Target, restriction endonuclease fold toxin 5 from Actinomycetes (possibly a single domain of it): MAAGEQQQERGRDGAYFAQAWLESTTRVNAPWIVYEAPQMTTLTLLNGKHESWDVAGYFENEKKNPFYAEIKAYTSDNQGPKYREYLTDCYSATAKMIKDGLDRECEFMWITWHPFAMGAWTKLCDEAMIQDAVKDHSDKLGGDEYDPEIGKLLADRLWLIVLSERQEELMMKREYLGHIRSFITRGA

Starting design, a 65-residue minibinder: YQERVEDIRKRLPSANDEEKMELVLELLDIMQEFIKEFSFFSDEDVELLIEAQRLVREILEQVYG

Predicted structure:
């Protein structure tokens, strides 16, 4: 079996796991996975191109603000560069929404079983990291310059989640998730 | 965080079913805030999440059987 095929299969399983895990541990509803509903996991960037995340949904709050999650189920030699490209995608999508006149307040999550850059881990969501990442991917800005005020907004909207066997114990049965969701949507 | 979970535990015995489900939502809010604030988990951090999740399950069992 080719390693790429095995990695793709585990990546798909990881996305479904993260979907259920998020619903078991937060007030999110995560109905969309790129493999089933790619239109719902895709955002338009400043350069007019489209970019997809692995899982999408919204917070069950009054605003119903969206989230988009990237799921990294496998070790990759390129995690750092991939994270920097991810940050640029998140920035560009956020900036596009603001430019179009409607900041949807999207939050973005990097969910991984294999953390990287451990000496800098607590800084990976800082505005300075976003600014630095954009340098390598300025083509995704569609000719616009980096705006540090947008970078500061995005920094407050980034999540960095590490999963391990112990966090996997936090999964709830589908029946329990159904009861919670029923109560949230009861019309009251 | 631990204190907020214990406050919920103390309110549970006097709660009716609807109030119990509101406590479930409070627990999920606490877990959500904790998960966003702590991107890397110590053993103590994971124990807090496990405790909160067990309480959610306990409440759901009381309400739905």

The binder met the target through its second and third helices and the loop between them. Helix 2 lay along target Trp21, Thr25, Arg27, Trp159, Ile161, Ile180 and Phe183. The loop reached target Trp121 and Val162, and helix 3 ran from target Arg166 past Leu170 and Met172 to Tyr176 and His179. All structures and effects on binding described here were computed, not measured.

## Round 1: I50S

The helix 3 substitution I50S was predicted to be neutral. Binder Ile50 had rested against target Leu170, which the smaller serine hardly reached, and contacts around the binder's loop also shifted. Hydrophobic packing at position 50 therefore seemed to contribute little. The starting sequence remained the working design.

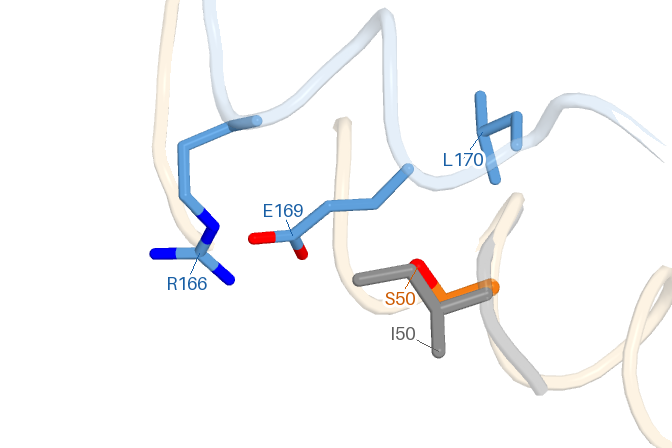
I50S, with the old side chain in gray, the new one in orange, and target Arg166, Glu169 and Leu170 in blue. Throughout, dashed lines are the polar contacts of just the one model drawn; some don't hold up in repeat predictions, and the text doesn't count them.

## Round 2: I50E

With I50E, predicted affinity rose. Glutamate kept the contact with target Leu170 and added a salt bridge to target Arg166. Its methylene groups can lie against a leucine while its carboxylate reaches a nearby positive charge, and this charge pairing probably explained the gain. I50E entered the working design.

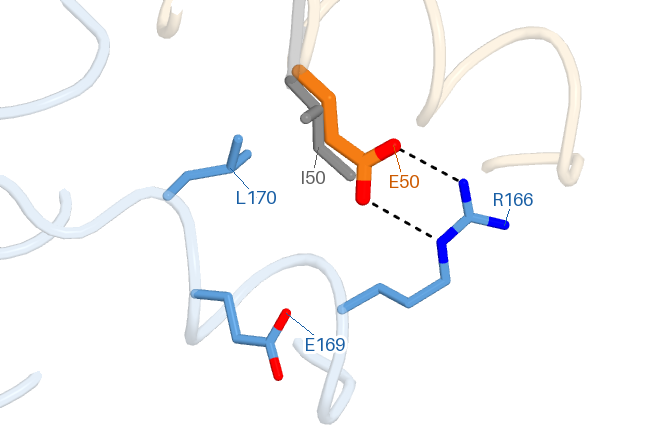
I50E beside target Arg166, Glu169 and Leu170.

## Round 3: Q53E

Q53E, in helix 3, left predicted affinity about the same. The glutamine had hydrogen-bonded to the backbone of target Ser24 and Leu170. Glutamate, similar in shape but lacking the amide donor, lost those bonds while staying against target Leu170 and Met172, and binder Glu22 regained a salt bridge to target Arg186. The hydrogen bonds appeared dispensable, but the substitution was not kept.

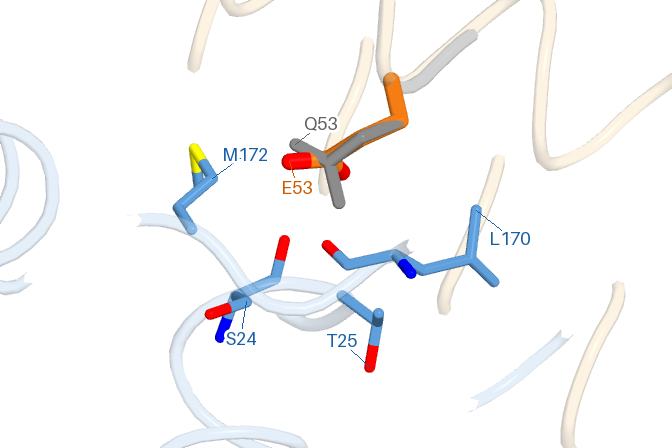
Q53E among target Ser24, Thr25, Leu170 and Met172.

## Round 4: E50V/R57S

The helix 3 pair E50V/R57S was expected to reduce affinity. Valine still touched target Leu170 but could not pair with Arg166. Serine gave up the long arginine's hydrogen bonds to the backbone of target Glu169 and Met171, and only grazed Tyr176. Binder Asp43 also lost its salt bridge to target Arg166. Either substitution could have been responsible, and neither was retained.

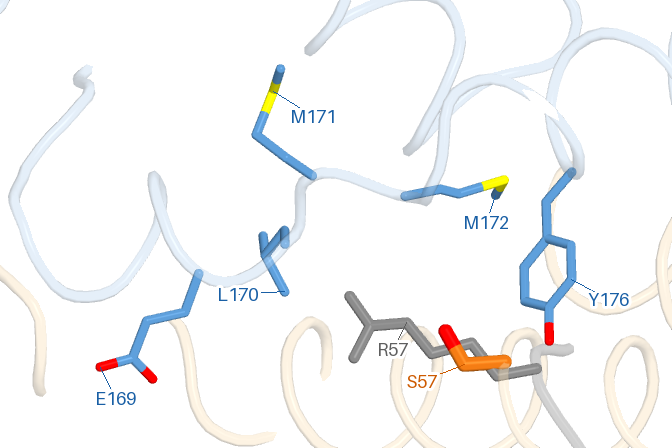
R57S with target Glu169, Leu170, Met171, Met172 and Tyr176.

## Round 5: S39G/F40A

In the loop, S39G/F40A was predicted to be beneficial. Binder Ser39 had contacted target Leu160 and Trp121, and binder Phe40 had lain against target Pro115, Trp121 and Val162. Glycine made only glancing contact, while the alanine's backbone hydrogen-bonded to target Gln167. Binder Phe41 moved from target Gln167 onto Trp121 and Val162.

A slimmer, more flexible loop may have let the neighboring ring take over this hydrophobic patch, although neither substitution was tested alone. Both joined Glu50 in the working design.

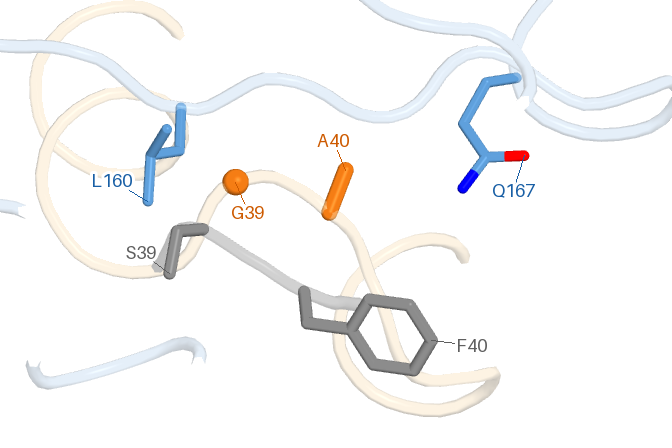
S39G/F40A near target Leu160 and Gln167, with the old binder laid onto the new pose.

## Round 6: M31A/E50L

Predicted affinity fell sharply with M31A/E50L. In helix 2, alanine lost most of the methionine's contact with target Thr25, and binder Leu28 also parted from that threonine. Leucine at position 50 preserved packing against target Leu170 but removed the salt bridge to Arg166. Lost packing and lost charge pairing may both have mattered, in unknown shares. The pair was discarded.

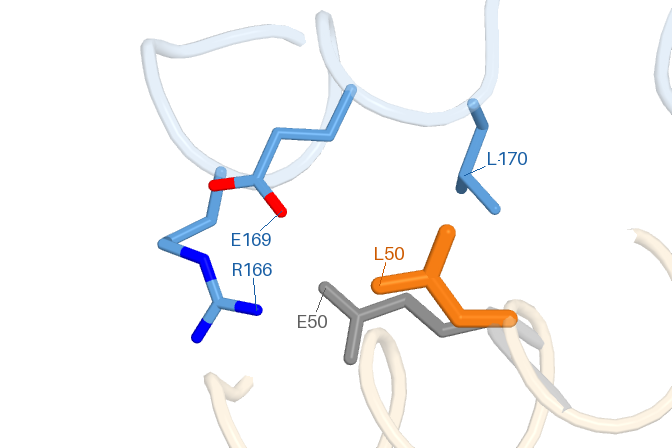
E50L next to target Arg166, Glu169 and Leu170.

## Round 7: V56I

V56I, in helix 3, was expected to leave affinity essentially unchanged. Valine and isoleucine both lay against target Met172, and the extra carbon found no new partner. The working design kept valine.

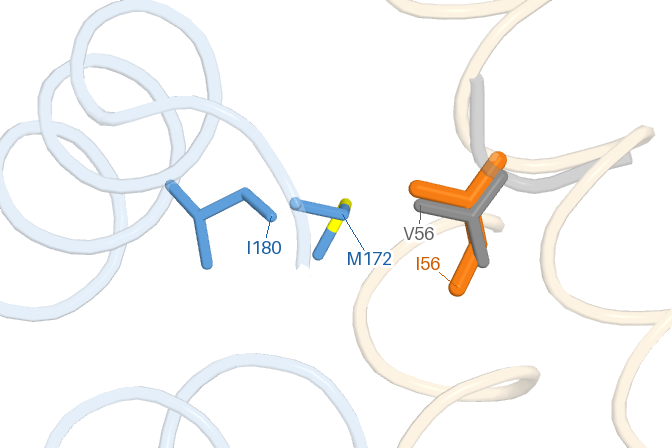
V56I with target Met172 and Ile180.

## Round 8: V46L/V56M

Together, the helix 3 substitutions V46L/V56M were predicted to be neutral. Each larger side chain kept the valine's partners: target Arg166 and Gln167 for position 46, and target Met172 for position 56. Elsewhere, binder Arg57 gained contact with target Met172, while losses included binder Leu28 against target Ile180 and binder Ile35 against target Trp21. Extra bulk offered no evident advantage and was not adopted.

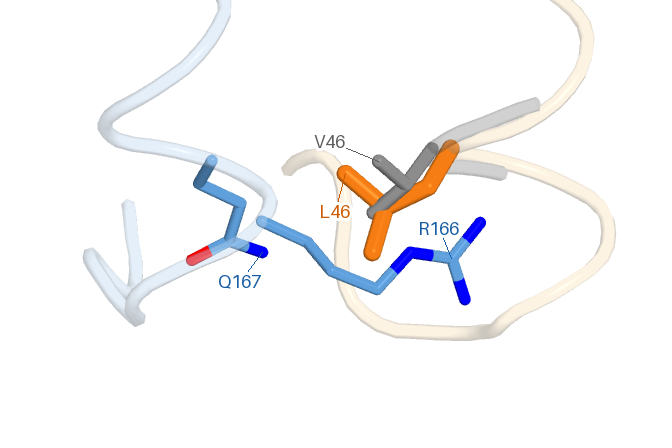
V46L alongside target Arg166 and Gln167.

## Round 9: E22Q/Q53S

Predicted affinity held steady with E22Q/Q53S. In helix 2, glutamine stayed against target Phe183 but lost the salt bridge to Arg186. Serine at position 53 lost the backbone hydrogen bonds and most of the packing against target Leu170 and Met172. A new bond from binder Arg57 to the backbone of target Leu170 may have compensated. As in round 3, binder Gln53 seemed replaceable. The working design was unchanged.

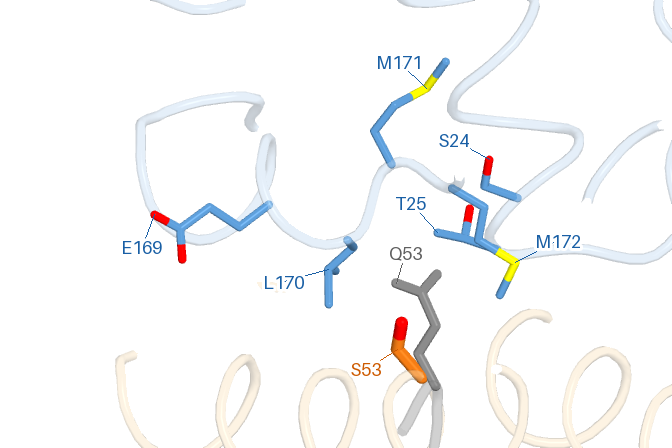
Q53S amid target Ser24, Thr25, Leu170 and Met172.

## Round 10: I35N

I35N, in helix 2, was predicted to be strongly deleterious. Isoleucine had nestled among target Trp21, Thr25, Trp159 and Ile161, whereas asparagine retained only Trp159. Hydrogen bonds rearranged elsewhere, including loss of the one between binder Ala40 and target Gln167. A polar amide is costly to bury, and it probably filled this largely hydrophobic pocket poorly. Isoleucine was retained.

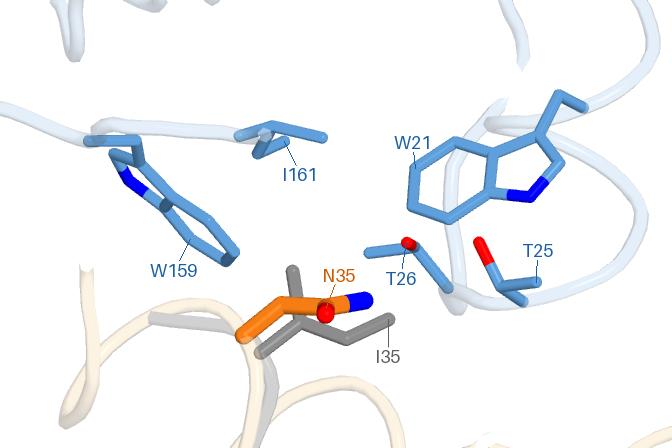
I35N among target Trp21, Thr25, Thr26, Trp159 and Ile161.

## Round 11: V24I/L25W

With V24I/L25W in helix 2, predicted affinity fell. Position 24 still touched target Ile180, and position 25 still touched target Arg27, Phe183 and Ile184, so these contacts did not explain the result. Added bulk may have displaced neighbors: binder Glu18 left target Phe183, and binder Glu22 and Arg57 lost their bonds to target Arg186 and Met171, respectively. The two effects were not separated, and both substitutions were dropped.

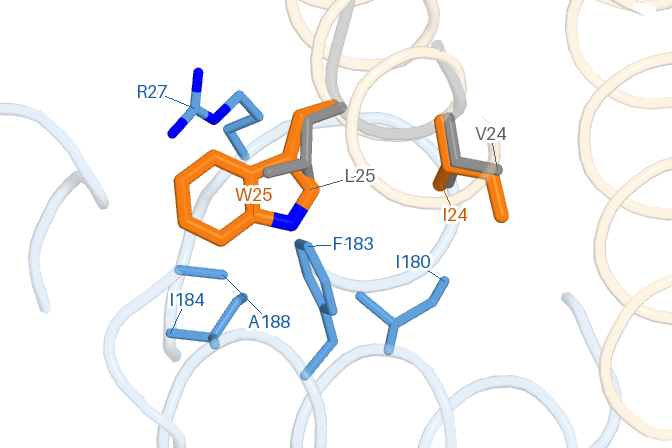
V24I/L25W facing target Arg27, Ile180, Phe183 and Ile184.

## Round 12: E47D

E47D, in helix 3, made no appreciable difference to predicted affinity. The shorter aspartate preserved the salt bridge to target Arg166, suggesting that either acid could reach the flexible arginine. Glutamate stayed in the working design.

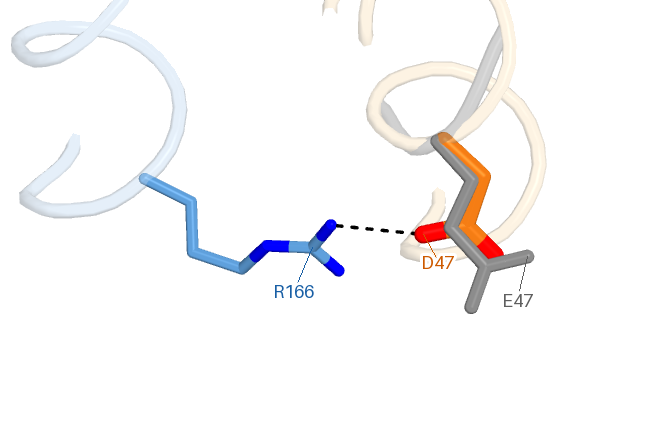
E47D with target Arg166.

## Round 13: V24N/R57D

The combination V24N/R57D was expected to reduce affinity. Asparagine remained against target Ile180, setting a polar group on a hydrophobic side chain. Aspartate touched target Tyr176 but could not donate the arginine's hydrogen bonds to the backbone of target Glu169 and Met171. Binder Gln53 lost its bonds to the target backbone too. Alongside round 4, this suggested a role for binder Arg57, though it was never changed alone. Neither substitution was carried forward.

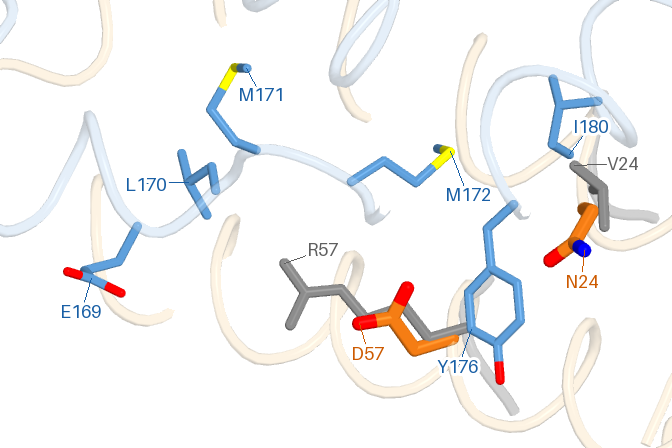
V24N/R57D with target Glu169, Met171, Tyr176 and Ile180.

## Round 14: K36H

Near the end of helix 2, K36H was predicted to be neutral. Histidine lost the lysine's salt bridge to target Glu107, kept the contacts with target Trp159 and the Asp156 backbone, and added a hydrogen bond to the backbone of target Leu158. The gain may have offset the loss. Lysine was kept.

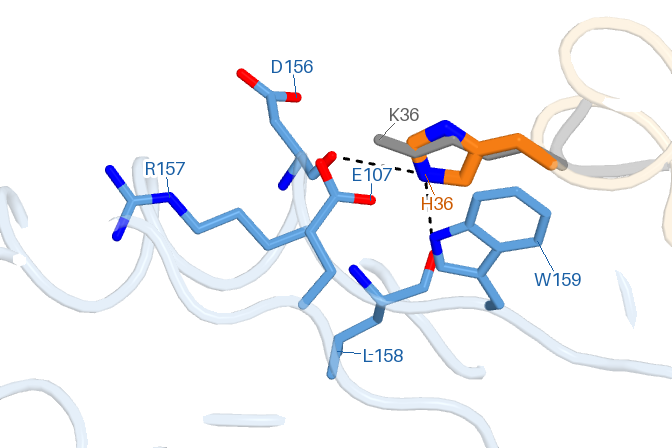
K36H near target Glu107, Asp156, Leu158 and Trp159.

## Round 15: Y64L

Y64L, at the end of helix 3, left predicted affinity much as before. Tyrosine had leaned on target His179, and leucine touched target Glu175 and Tyr176 as well. Binder Met21 gained contact with target His179 and Ile180, while binder Glu22 lost its salt bridge to target Arg186. The broader contact brought no apparent net benefit, and tyrosine was retained.

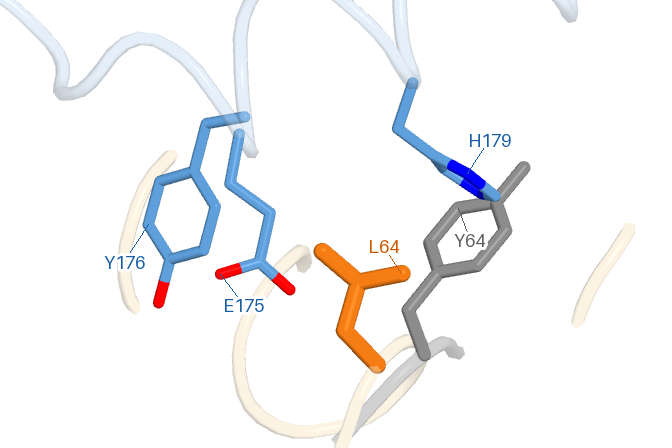
Y64L beside target Glu175, Tyr176 and His179.

## Final design and target preferences

The best design carried S39G/F40A/I50E and had higher predicted affinity than the start, with a confidently modelled interface.

Final sequence: YQERVEDIRKRLPSANDEEKMELVLELLDIMQEFIKEFGAFSDEDVELLEEAQRLVREILEQVYG

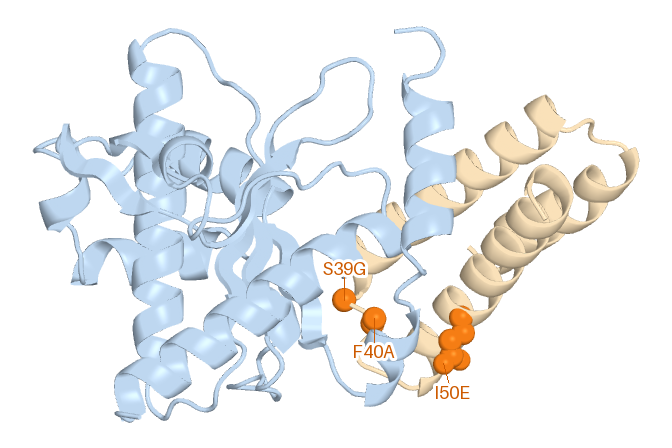
The whole final complex, with the target in pale blue, the binder in pale orange and the side chains that differ from the start as orange spheres.

On binder helix 2, the predictions favored a hydrophobic face, most clearly Ile35 in the pocket lined by target Trp21, Trp159 and Ile161. Paired substitutions gave less direct support for keeping binder Val24, Leu25 and Met31. In the loop, they favored small residues at positions 39 and 40 together, with binder Phe41 covering target Trp121 and Val162.

On helix 3, the predictions favored glutamate at position 50, joining binder Asp43 and Glu47 around target Arg166, and probably a long hydrogen-bond donor at position 57 to reach the target backbone. Binder positions 22, 36, 46, 47, 53, 56 and 64 tolerated the alternatives tried, without predicted gain. The clearest change to avoid was a polar residue such as asparagine at position 35. With less certainty about individual causes, the predictions also disfavored removing the acid at 50, replacing the arginine at 57, truncating 31, making 24 polar, or enlarging 24 and 25 together.